The target is the ribonuclease VapC. Its binding site is mostly helical, with a patch of leucines and a phenylalanine alongside charged residues from helices and loops.

Target sequence: MILIDSSAWIEFLRDTGSPTCERVSAILDSEVAVCDAIRMEVLAGARDENHLVSLRRLLARGVLLPTTPAHYEDAAALYRRCRRNGETVRKLIDCLIAAHAISEGIPVLHADEDFETLARHTALTIAR

Starting antibody Fv: VH: EVTLKESGPALVKPTQTLTLTCTFSGFSEDDEDERDGWIRQPPGKALEWLANIDDDDEKAYNPSLKNRLTISKDTSKNQVVLTMTNMDPVDTATYYCARKEEPPLFVWGQGTMVTVSS VL: DIQMTQSPSSLSASVGDRVTITCLASEDLRMKLAWYQQKPGKAPKLLIYAGLILESGVPSRFSGSGSGTDYTLTISSLQPEDFATYYCQQSKGRVKTFGGGTKVEIK

Modelled complex:
């Protein structure tokens, strides 16, 4: 199972032809994961109500990982771990997404350097 | 908004070479080059893809027509050109140009009818 | 070449009917499938891309579903303006292929 970050969903939705875009296309039929932080970022990009409905349908193909207060505390710990190692994750929401991936023991597919930073200093693994 | 318009001859004799030009006008909000293509439709028949050219100048052609087709871009004139050699009456069709932009936006020209007859 | 088999080739339906059109590909398209609507004398209009994403301004009665080799366009409640010919198109390969079309006619 792979957690698909919003940056990877956007590559797919834009049909960019990037390696990330092609990887999302290849795994959509397999078991993929999504959390509400990812849903929020993807749905915020809807152009109209009908587009929003189709984005909801796309994301519903994934297994929803419920977010708990512990995920938020873990995200803060991940952020501080990177900082203690001399690197700053640019977005705290990426730490929350990483907390989900780590707690489930699954890799993240992404197009955002924040996850590479997290992988260098935490238990986060990257889907290649 | 981008508008596409096909131009070229309405009548071509068998064996002649057809040249069609797609002219793009208007404003695109995305600076990234898109995929441009040509599609035809014989009267009362299905759509048939002919060729594409993308922002890396990579070209692809319908294999059944490959030796007859050439697609090129002229970015200075905002044009995409299709050349089709050795025209035959079976090539009588409406020819469309189309562009894919970002966010995914597919724009088609109105089409131009080309009749091949002696 | 990826072959596309679209069915039915035509159908007759009434306003308010649920209409289903299918497209079968010779290989896994990895969701690289689009649906077009074409009215007589007009250029095709994109309805759905990536197998299920509605293009901007397309009514919600249109939906796409399926994956792999099997894709479906559904019109949940047919309207007078929906009588048209529908085409699927694959864009997985560099060579693009349209289905044969489905003509939706008033009953």
């Amino acid at each position: 199972m792979i957690l698909i970050d919003s940056s990877a969903w956007i590559e797919f939705l834009r049909d960019t032809g990037s390696p990330t875009c092609e990887r999302v296309s290849a795994i959509l039929d397999s078991e993929v994961a999504v959390c509400d932080a990812i849903r929020m970022e993807v749905l915020a990009g809807a152009r109209d109500e009908n587009h929003l409905v189709s984005l909801r349908r796309l994301l519903a193909r994934g297994v929803l990982l419920p977010t708990t207060p512990a995920h938020y505390e873990d995200a803060a710990a991940l952020y501080r771990r990177c900082r203690r190692n001399g690197e700053t994750v640019r977005k705290l929401i990426d730490c929350l997404i990483a907390a989900h991936a780590i707690s489930e023991g699954i890799p993240v597919l992404h197009a955002d350097e924040d996850f590479e930073t997290l992988a260098r200093h935490t238990a986060l693994t990257i889907a290649r | 908004e981008v508008t596409l318009k096909e131009s070229g001859p309405a009548l071509v004799k068998p064996t002649q070479t057809l040249t069609l030009t797609c002219t793009f006008s208007g404003f695109s909000e995305d600076d990234e080059d898109e995929r441009d293509g040509w599609i035809r439709q014989p009267p009362g028949k299905a759509l048939e893809w002919l060729a594409n050219i993308d922002d890396d100048d990579e070209k692809a052609y319908n294999p059944s027509l490959k030796n007859r087709l050439t697609i090129s871009k002229d970015t200075s004139k905002n044009q995409v050109v299709l050349t089709m050699t050795n025209m035959d009456p079976v090539d009588t069709a409406t020819y469309y140009c189309a562009r894919k932009e970002e966010p995914p936006l597919f724009v088609w020209g109105q089409g131009t009818m080309v009749t091949v007859s002696s | 070449d990826i072959q596309m088999t679209q069915s039915p080739s035509s159908l007759s339906a009434s306003v308010g009917d649920r209409v289903t059109i299918t497209c079968l590909a010779s290989e896994d398209l990895r969701m690289k499938l689009a649906w077009y609507q074409q009215k007589p004398g007009k250029a095709p209009k994109l309805l759905i891309y990536a197998g299920l994403i509605l293009e901007s301004g397309v009514p919600s009665r249109f939906s796409g579903s399926g994956s792999g080799t099997d894709y479906t366009l559904t019109i949940s409640s047919l309207q007078p303006e929906d009588f048209a010919t529908y085409y699927c198109q694959q864009s997985k390969g560099r060579v693009k292929t349209f289905g044969g079309g489905t003509k939706v006619e008033i009953k």

Numbering is sequential along each chain. All structures are predicted, and every binding outcome is computed from them rather than measured.

## Round 1: light-chain 96

Light-chain K96→R replaces a CDR-L3 lysine with no stable target contact. When it enters the binder, predicted affinity rises, and this variant becomes the baseline. The arginine also lacks a stable contact, so the benefit may be indirect: elsewhere, heavy-chain P103 now meets target R47.

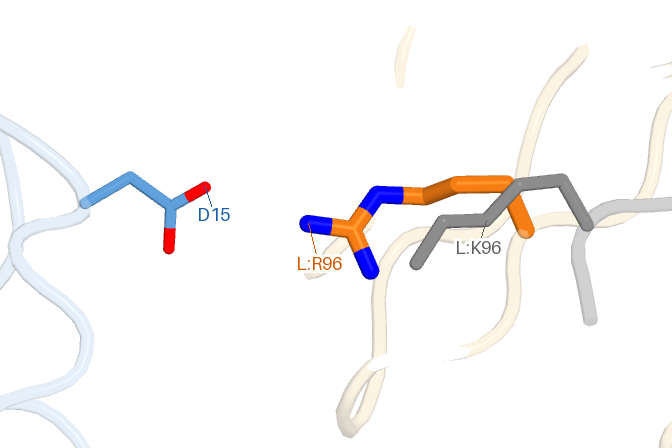
Light-chain K96→R near target D15, with the old side chain gray, the new one orange and the target blue. In every panel, a dashed line is a polar contact in that particular model; a bond that most other predictions lack is treated as absent in the text.

## Round 2: three loops

Heavy-chain P103→R accompanies light-chain R30→A/M31→T/S91→F. In order, the original residues touch target R47, S25 and A26, L28, and marginally D15. With these included, the binder is expected to fall far below the baseline. No reliable bound pose emerges, so contacts cannot identify the cause.

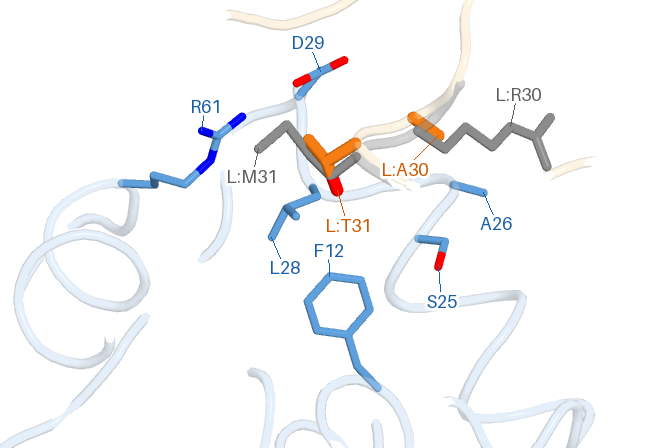
Light-chain R30→A/M31→T beside target S25, A26 and L28.

## Round 3: light-chain 53 and 96

Light-chain I53→T/R96→M changes an isoleucine lying against target L13, S54, L55 and L58, and an arginine without a steady partner. In this variant, modelled recognition is far poorer, and the binder cannot be placed with confidence. Polar threonine may suit the leucine patch badly, though neither mutation is tested alone.

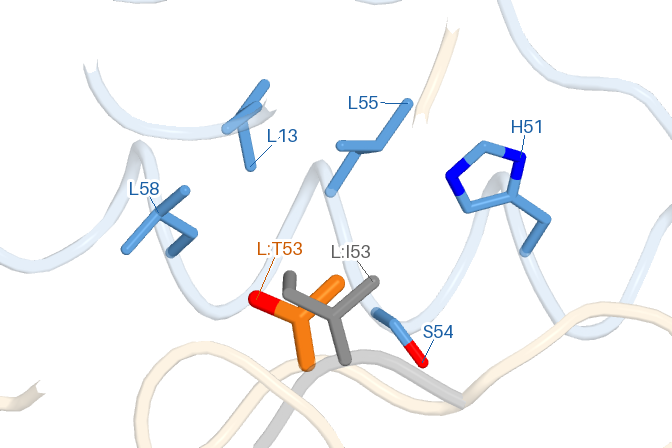
Light-chain I53→T among target L13, S54, L55 and L58.

## Round 4: light-chain 50 and 53

Light-chain A50→S/I53→W alters the alanine against target F12 and the same isoleucine. Introducing the pair sharply lowers predicted affinity and leaves the pose uncertain. Tryptophan may be too bulky, or serine too polar, for this hydrophobic surface.

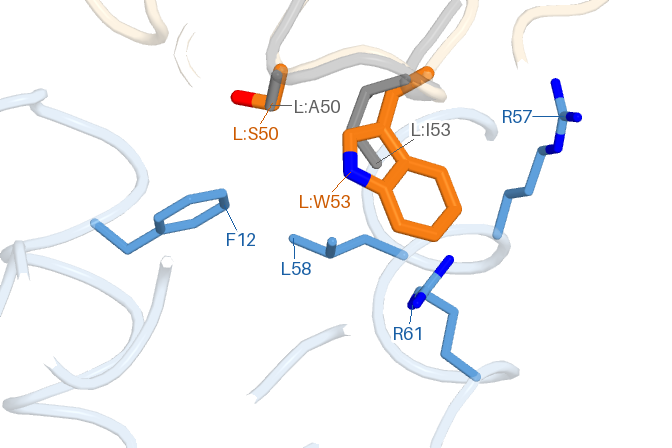
Light-chain A50→S/I53→W near target F12, L58 and R61, with the old binder overlaid on the new pose.

## Round 5: light-chain 91

Light-chain S91→N replaces a serine that grazes target D15. As long as it is present, the binder is predicted to underperform the baseline. Asparagine likewise only grazes D15, while heavy-chain R35 loses its hydrogen bond and salt bridge to that aspartate. Heavy-chain K100 regains a bridge there, but the larger side chain seems to unsettle the polar network overall.

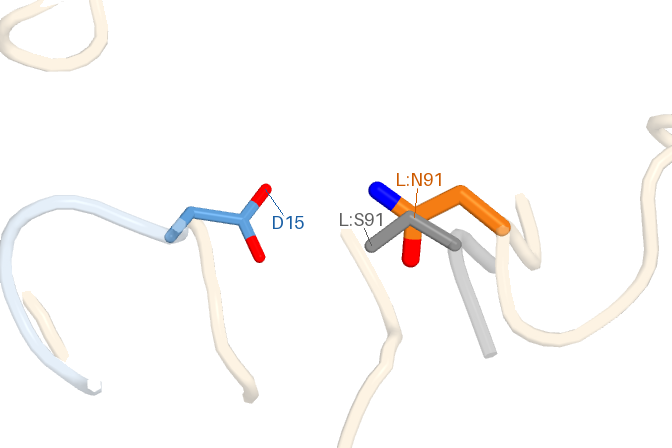
Light-chain S91→N beside target D15.

## Round 6: CDR-H3 and CDR-L1

Heavy-chain P103→I and light-chain M31→F replace residues resting on target R47 and L28, respectively. Computed recognition is better, and both mutations join the baseline. Isoleucine keeps the R47 contact, while phenylalanine spans target L28, D29 and R61. The ring's broader coverage plausibly helps, although its contribution is not isolated.

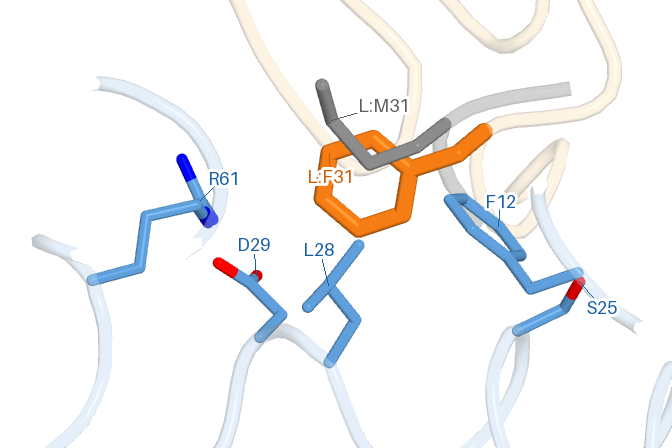
Light-chain M31→F with target F12, L28, D29 and R61.

## Round 7: light-chain 52 and 53

Light-chain L52→M/I53→V changes a leucine touching target R61 and an isoleucine now touching target L13 and L58. With the pair in place, predicted affinity rises, and both are carried forward. Methionine reaches L58 as well as R61, while valine retains only L13. The flexible methionine may cover surface that the shorter valine vacates.

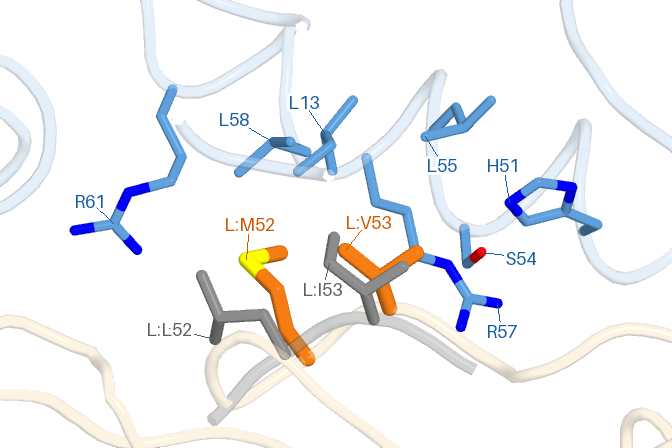
Light-chain L52→M/I53→V against target L13, L58 and R61.

## Round 8: light-chain 30, 31, 49 and 50

The mutations are light-chain R30→G/F31→M/Y49→I/A50→R. R30 contacts target S25 and A26, F31 covers target F12, L28, D29 and R61, and A50 meets target F12. Framework Y49 rests on target L13 and hydrogen-bonds to target H51.

Carrying this set, the binder is expected to trail the baseline. The new arginine forms a salt bridge with target D15, but glycine keeps only a backbone hydrogen bond, methionine covers less than phenylalanine, and isoleucine loses the H51 bond. These losses probably outweigh the added charge pair.

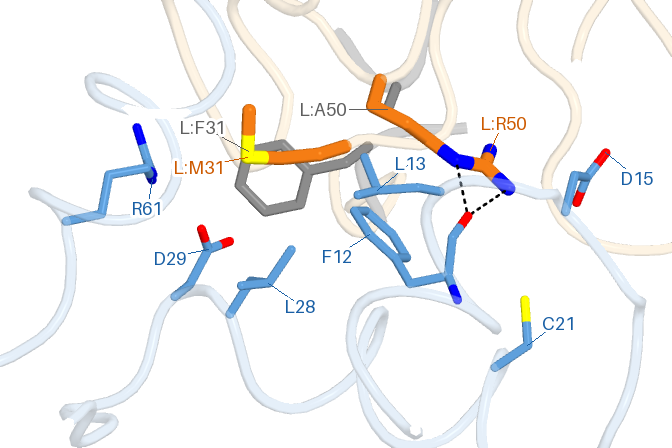
Light-chain F31→M/A50→R with target F12, D15, L28 and R61.

## Round 9: heavy-chain 104

Heavy-chain P104→Q replaces a proline that currently has no persistent target contact. In this variant, predicted recognition is about the same, and the baseline keeps proline. Glutamine hydrogen-bonds to the backbone of target L13, while heavy-chain K100 loses its packing against target D15, so gains and losses may cancel.

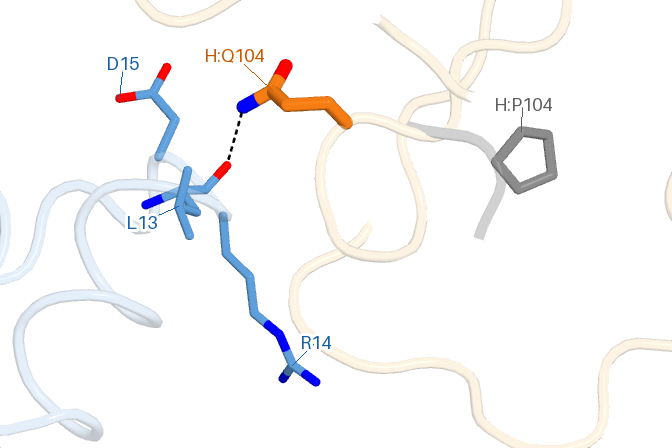
Heavy-chain P104→Q near target L13, R14 and D15, with the old binder overlaid on the new pose.

## Round 10: four positions across both chains

Heavy-chain D30→K, at a position without steady contact, joins light-chain Y49→H/V53→A/S91→D. The tyrosine engages target L13 and H51, the valine touches L13, and the serine brushes target D15. When all four are introduced, predicted affinity falls steeply.

Histidine bonds to the L13 backbone instead of H51, and alanine scarcely reaches the target. The new aspartate sits near target D15, which loses its bonds to heavy-chain R35. Charge repulsion and thinner packing are both plausible causes.

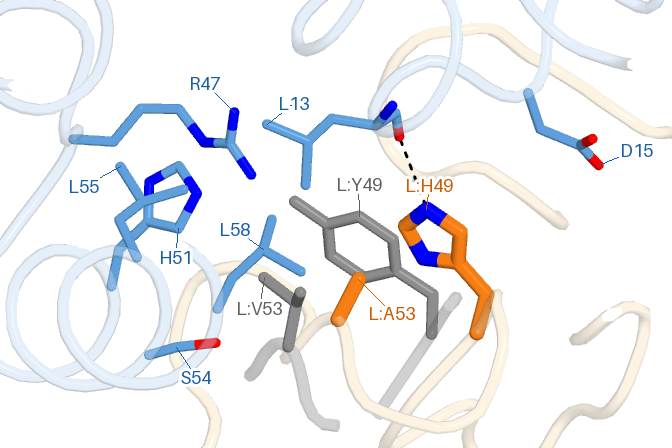
Light-chain Y49→H/V53→A near target L13, H51 and S54.

## Round 11: CDR-H1 and CDR-L2

Heavy-chain R35→K and light-chain V53→L replace an arginine holding target D15 by salt bridge and hydrogen bond, and a valine on target L13. With both included, the binder is predicted to lag far behind the baseline. Leucine touches more of the target (L13, S54 and L58), but lysine makes no lasting contact. Lysine may be unable to reproduce arginine's bonding geometry, though a poor leucine fit cannot be excluded.

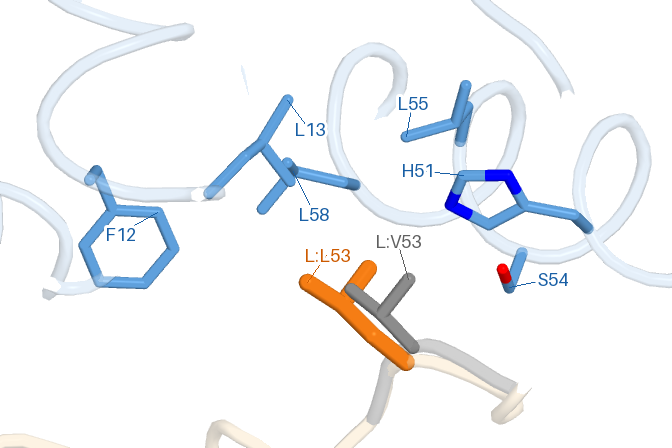
Light-chain V53→L among target L13, S54 and L58.

## Round 12: CDR-H1, CDR-H3 and CDR-L3

Heavy-chain D33→Y/E102→D/L105→P comes with light-chain R94→G. Beforehand, D33 touches target T16, E102 pairs with target R14, L105 skims target L13 and R14, and R94 has no steady partner. Modelled recognition improves in this variant, which becomes the baseline.

Tyrosine lies against both R14 and T16, and aspartate keeps the R14 salt bridge while adding a backbone hydrogen bond with target R47. Proline and glycine make no stable contacts. Heavy-chain E32 and R35 also engage target R14, although R35 gives up its salt bridge to target D15. Fuller enclosure of R14 may explain the joint gain.

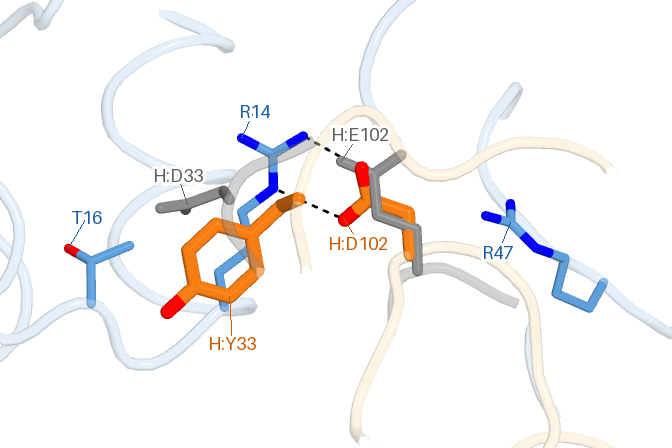
Heavy-chain D33→Y/E102→D near target R14, T16 and R47, with the old binder overlaid on the new pose.

## Round 13: light-chain 49 and 52

Light-chain Y49→E/M52→E replaces the tyrosine at target L13 and H51 and the methionine at target L58 and R61. Putting both into the binder lowers predicted affinity. Light-chain E52 forms a salt bridge with R61 but leaves L58, and E49 only brushes L13. A new ion pair apparently cannot repay the lost packing and hydrogen bond.

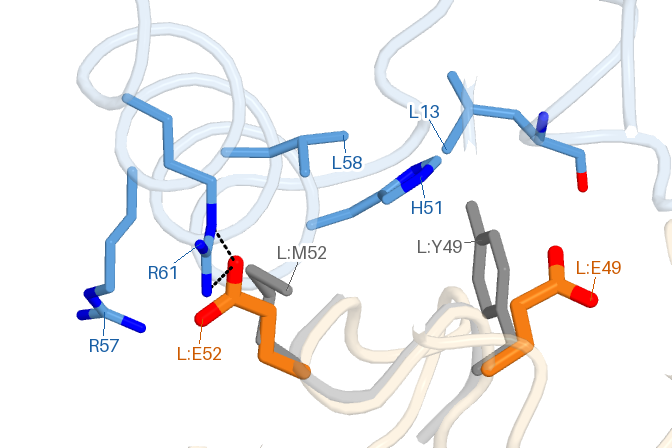
Light-chain Y49→E/M52→E with target L13, H51, L58 and R61.

## Round 14: CDR-H3 and the light-chain loops

Heavy-chain D102→E accompanies light-chain R30→H/V53→M/G93→H. In order, the outgoing residues contact target R14 and R47, S25 and A26, L55 and L58, and faintly E22. As long as this set is included, the binder is expected to perform far below the baseline.

Glutamate keeps the R14 bridge but loses the R47 bond, and heavy-chain Y33 and R35 disengage from R14. Light-chain H30 preserves the earlier contacts, H93 finds no steady partner, and M53 adds target L13 and S54. Looser enclosure of R14 or crowding by methionine could be responsible.

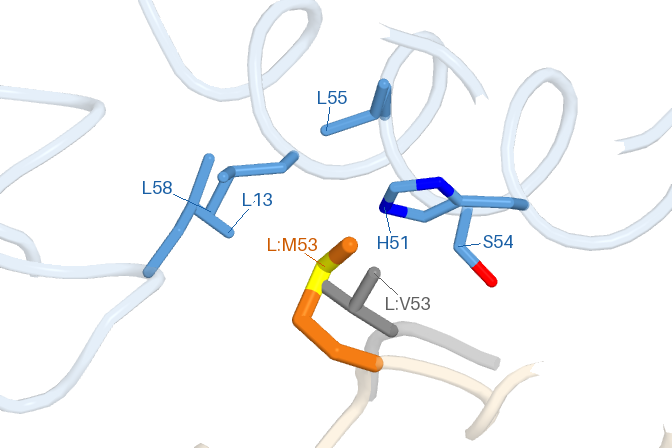
Light-chain V53→M among target L13, S54, L55 and L58.

## Round 15: CDR-H3 with light-chain 49 and 50

Heavy-chain D102→W/I103→W replaces partners of target R14 and R47, while light-chain Y49→S/A50→L replaces partners of target L13, H51 and F12. In this variant, computed recognition is much poorer. Both tryptophans and the leucine find packing contacts, but the aspartate's salt bridge disappears and serine has no stable contact. Added bulk seems a poor substitute for the lost polar bonds.

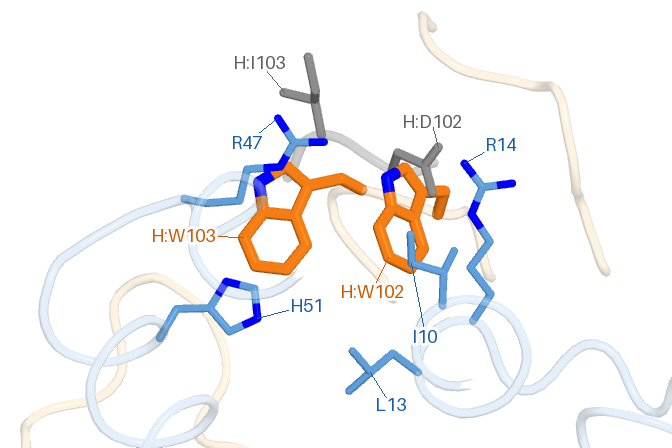
Heavy-chain D102→W/I103→W near target L13, R14, R47 and H51.

## The final design and what VapC favors

The best design is the round 12 variant, which also carries the mutations of rounds 1, 6 and 7. It has a confidently modelled interface and is predicted to bind far better than the starting Fv.

Final sequence: VH: EVTLKESGPALVKPTQTLTLTCTFSGFSEDDEYERDGWIRQPPGKALEWLANIDDDDEKAYNPSLKNRLTISKDTSKNQVVLTMTNMDPVDTATYYCARKEDIPPFVWGQGTMVTVSS VL: DIQMTQSPSSLSASVGDRVTITCLASEDLRFKLAWYQQKPGKAPKLLIYAGMVLESGVPSRFSGSGSGTDYTLTISSLQPEDFATYYCQQSKGGVRTFGGGTKVEIK

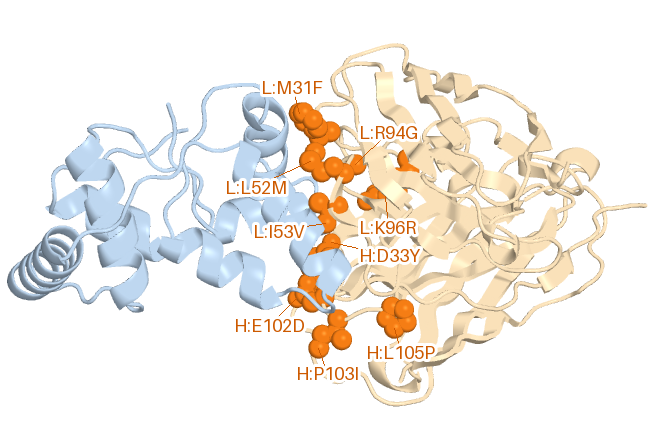
The final complex, with the target pale blue, the binder pale orange and side chains that differ from the start as orange spheres.

Over target F12, L13, L28, L55 and L58, the predictions favor fitted hydrophobic side chains from the light chain: aromatics at 31 and 49, a small alanine at 50, methionine at 52, and a nonpolar, β-branched valine or isoleucine at 53. Around target R14 and D15, they favor a polar network of heavy-chain E32, Y33, R35 and D102 with light-chain K32, S91 and R96, while heavy-chain I103 rests against target R47.

The predictions disfavor designs that replace light-chain Y49 or A50, enlarge light-chain S91, put an acid beside target D15, or trade packing for a salt bridge. Most of these preferences are inferred from grouped mutations; only light-chain R96 over lysine and S91 over asparagine rest on single changes.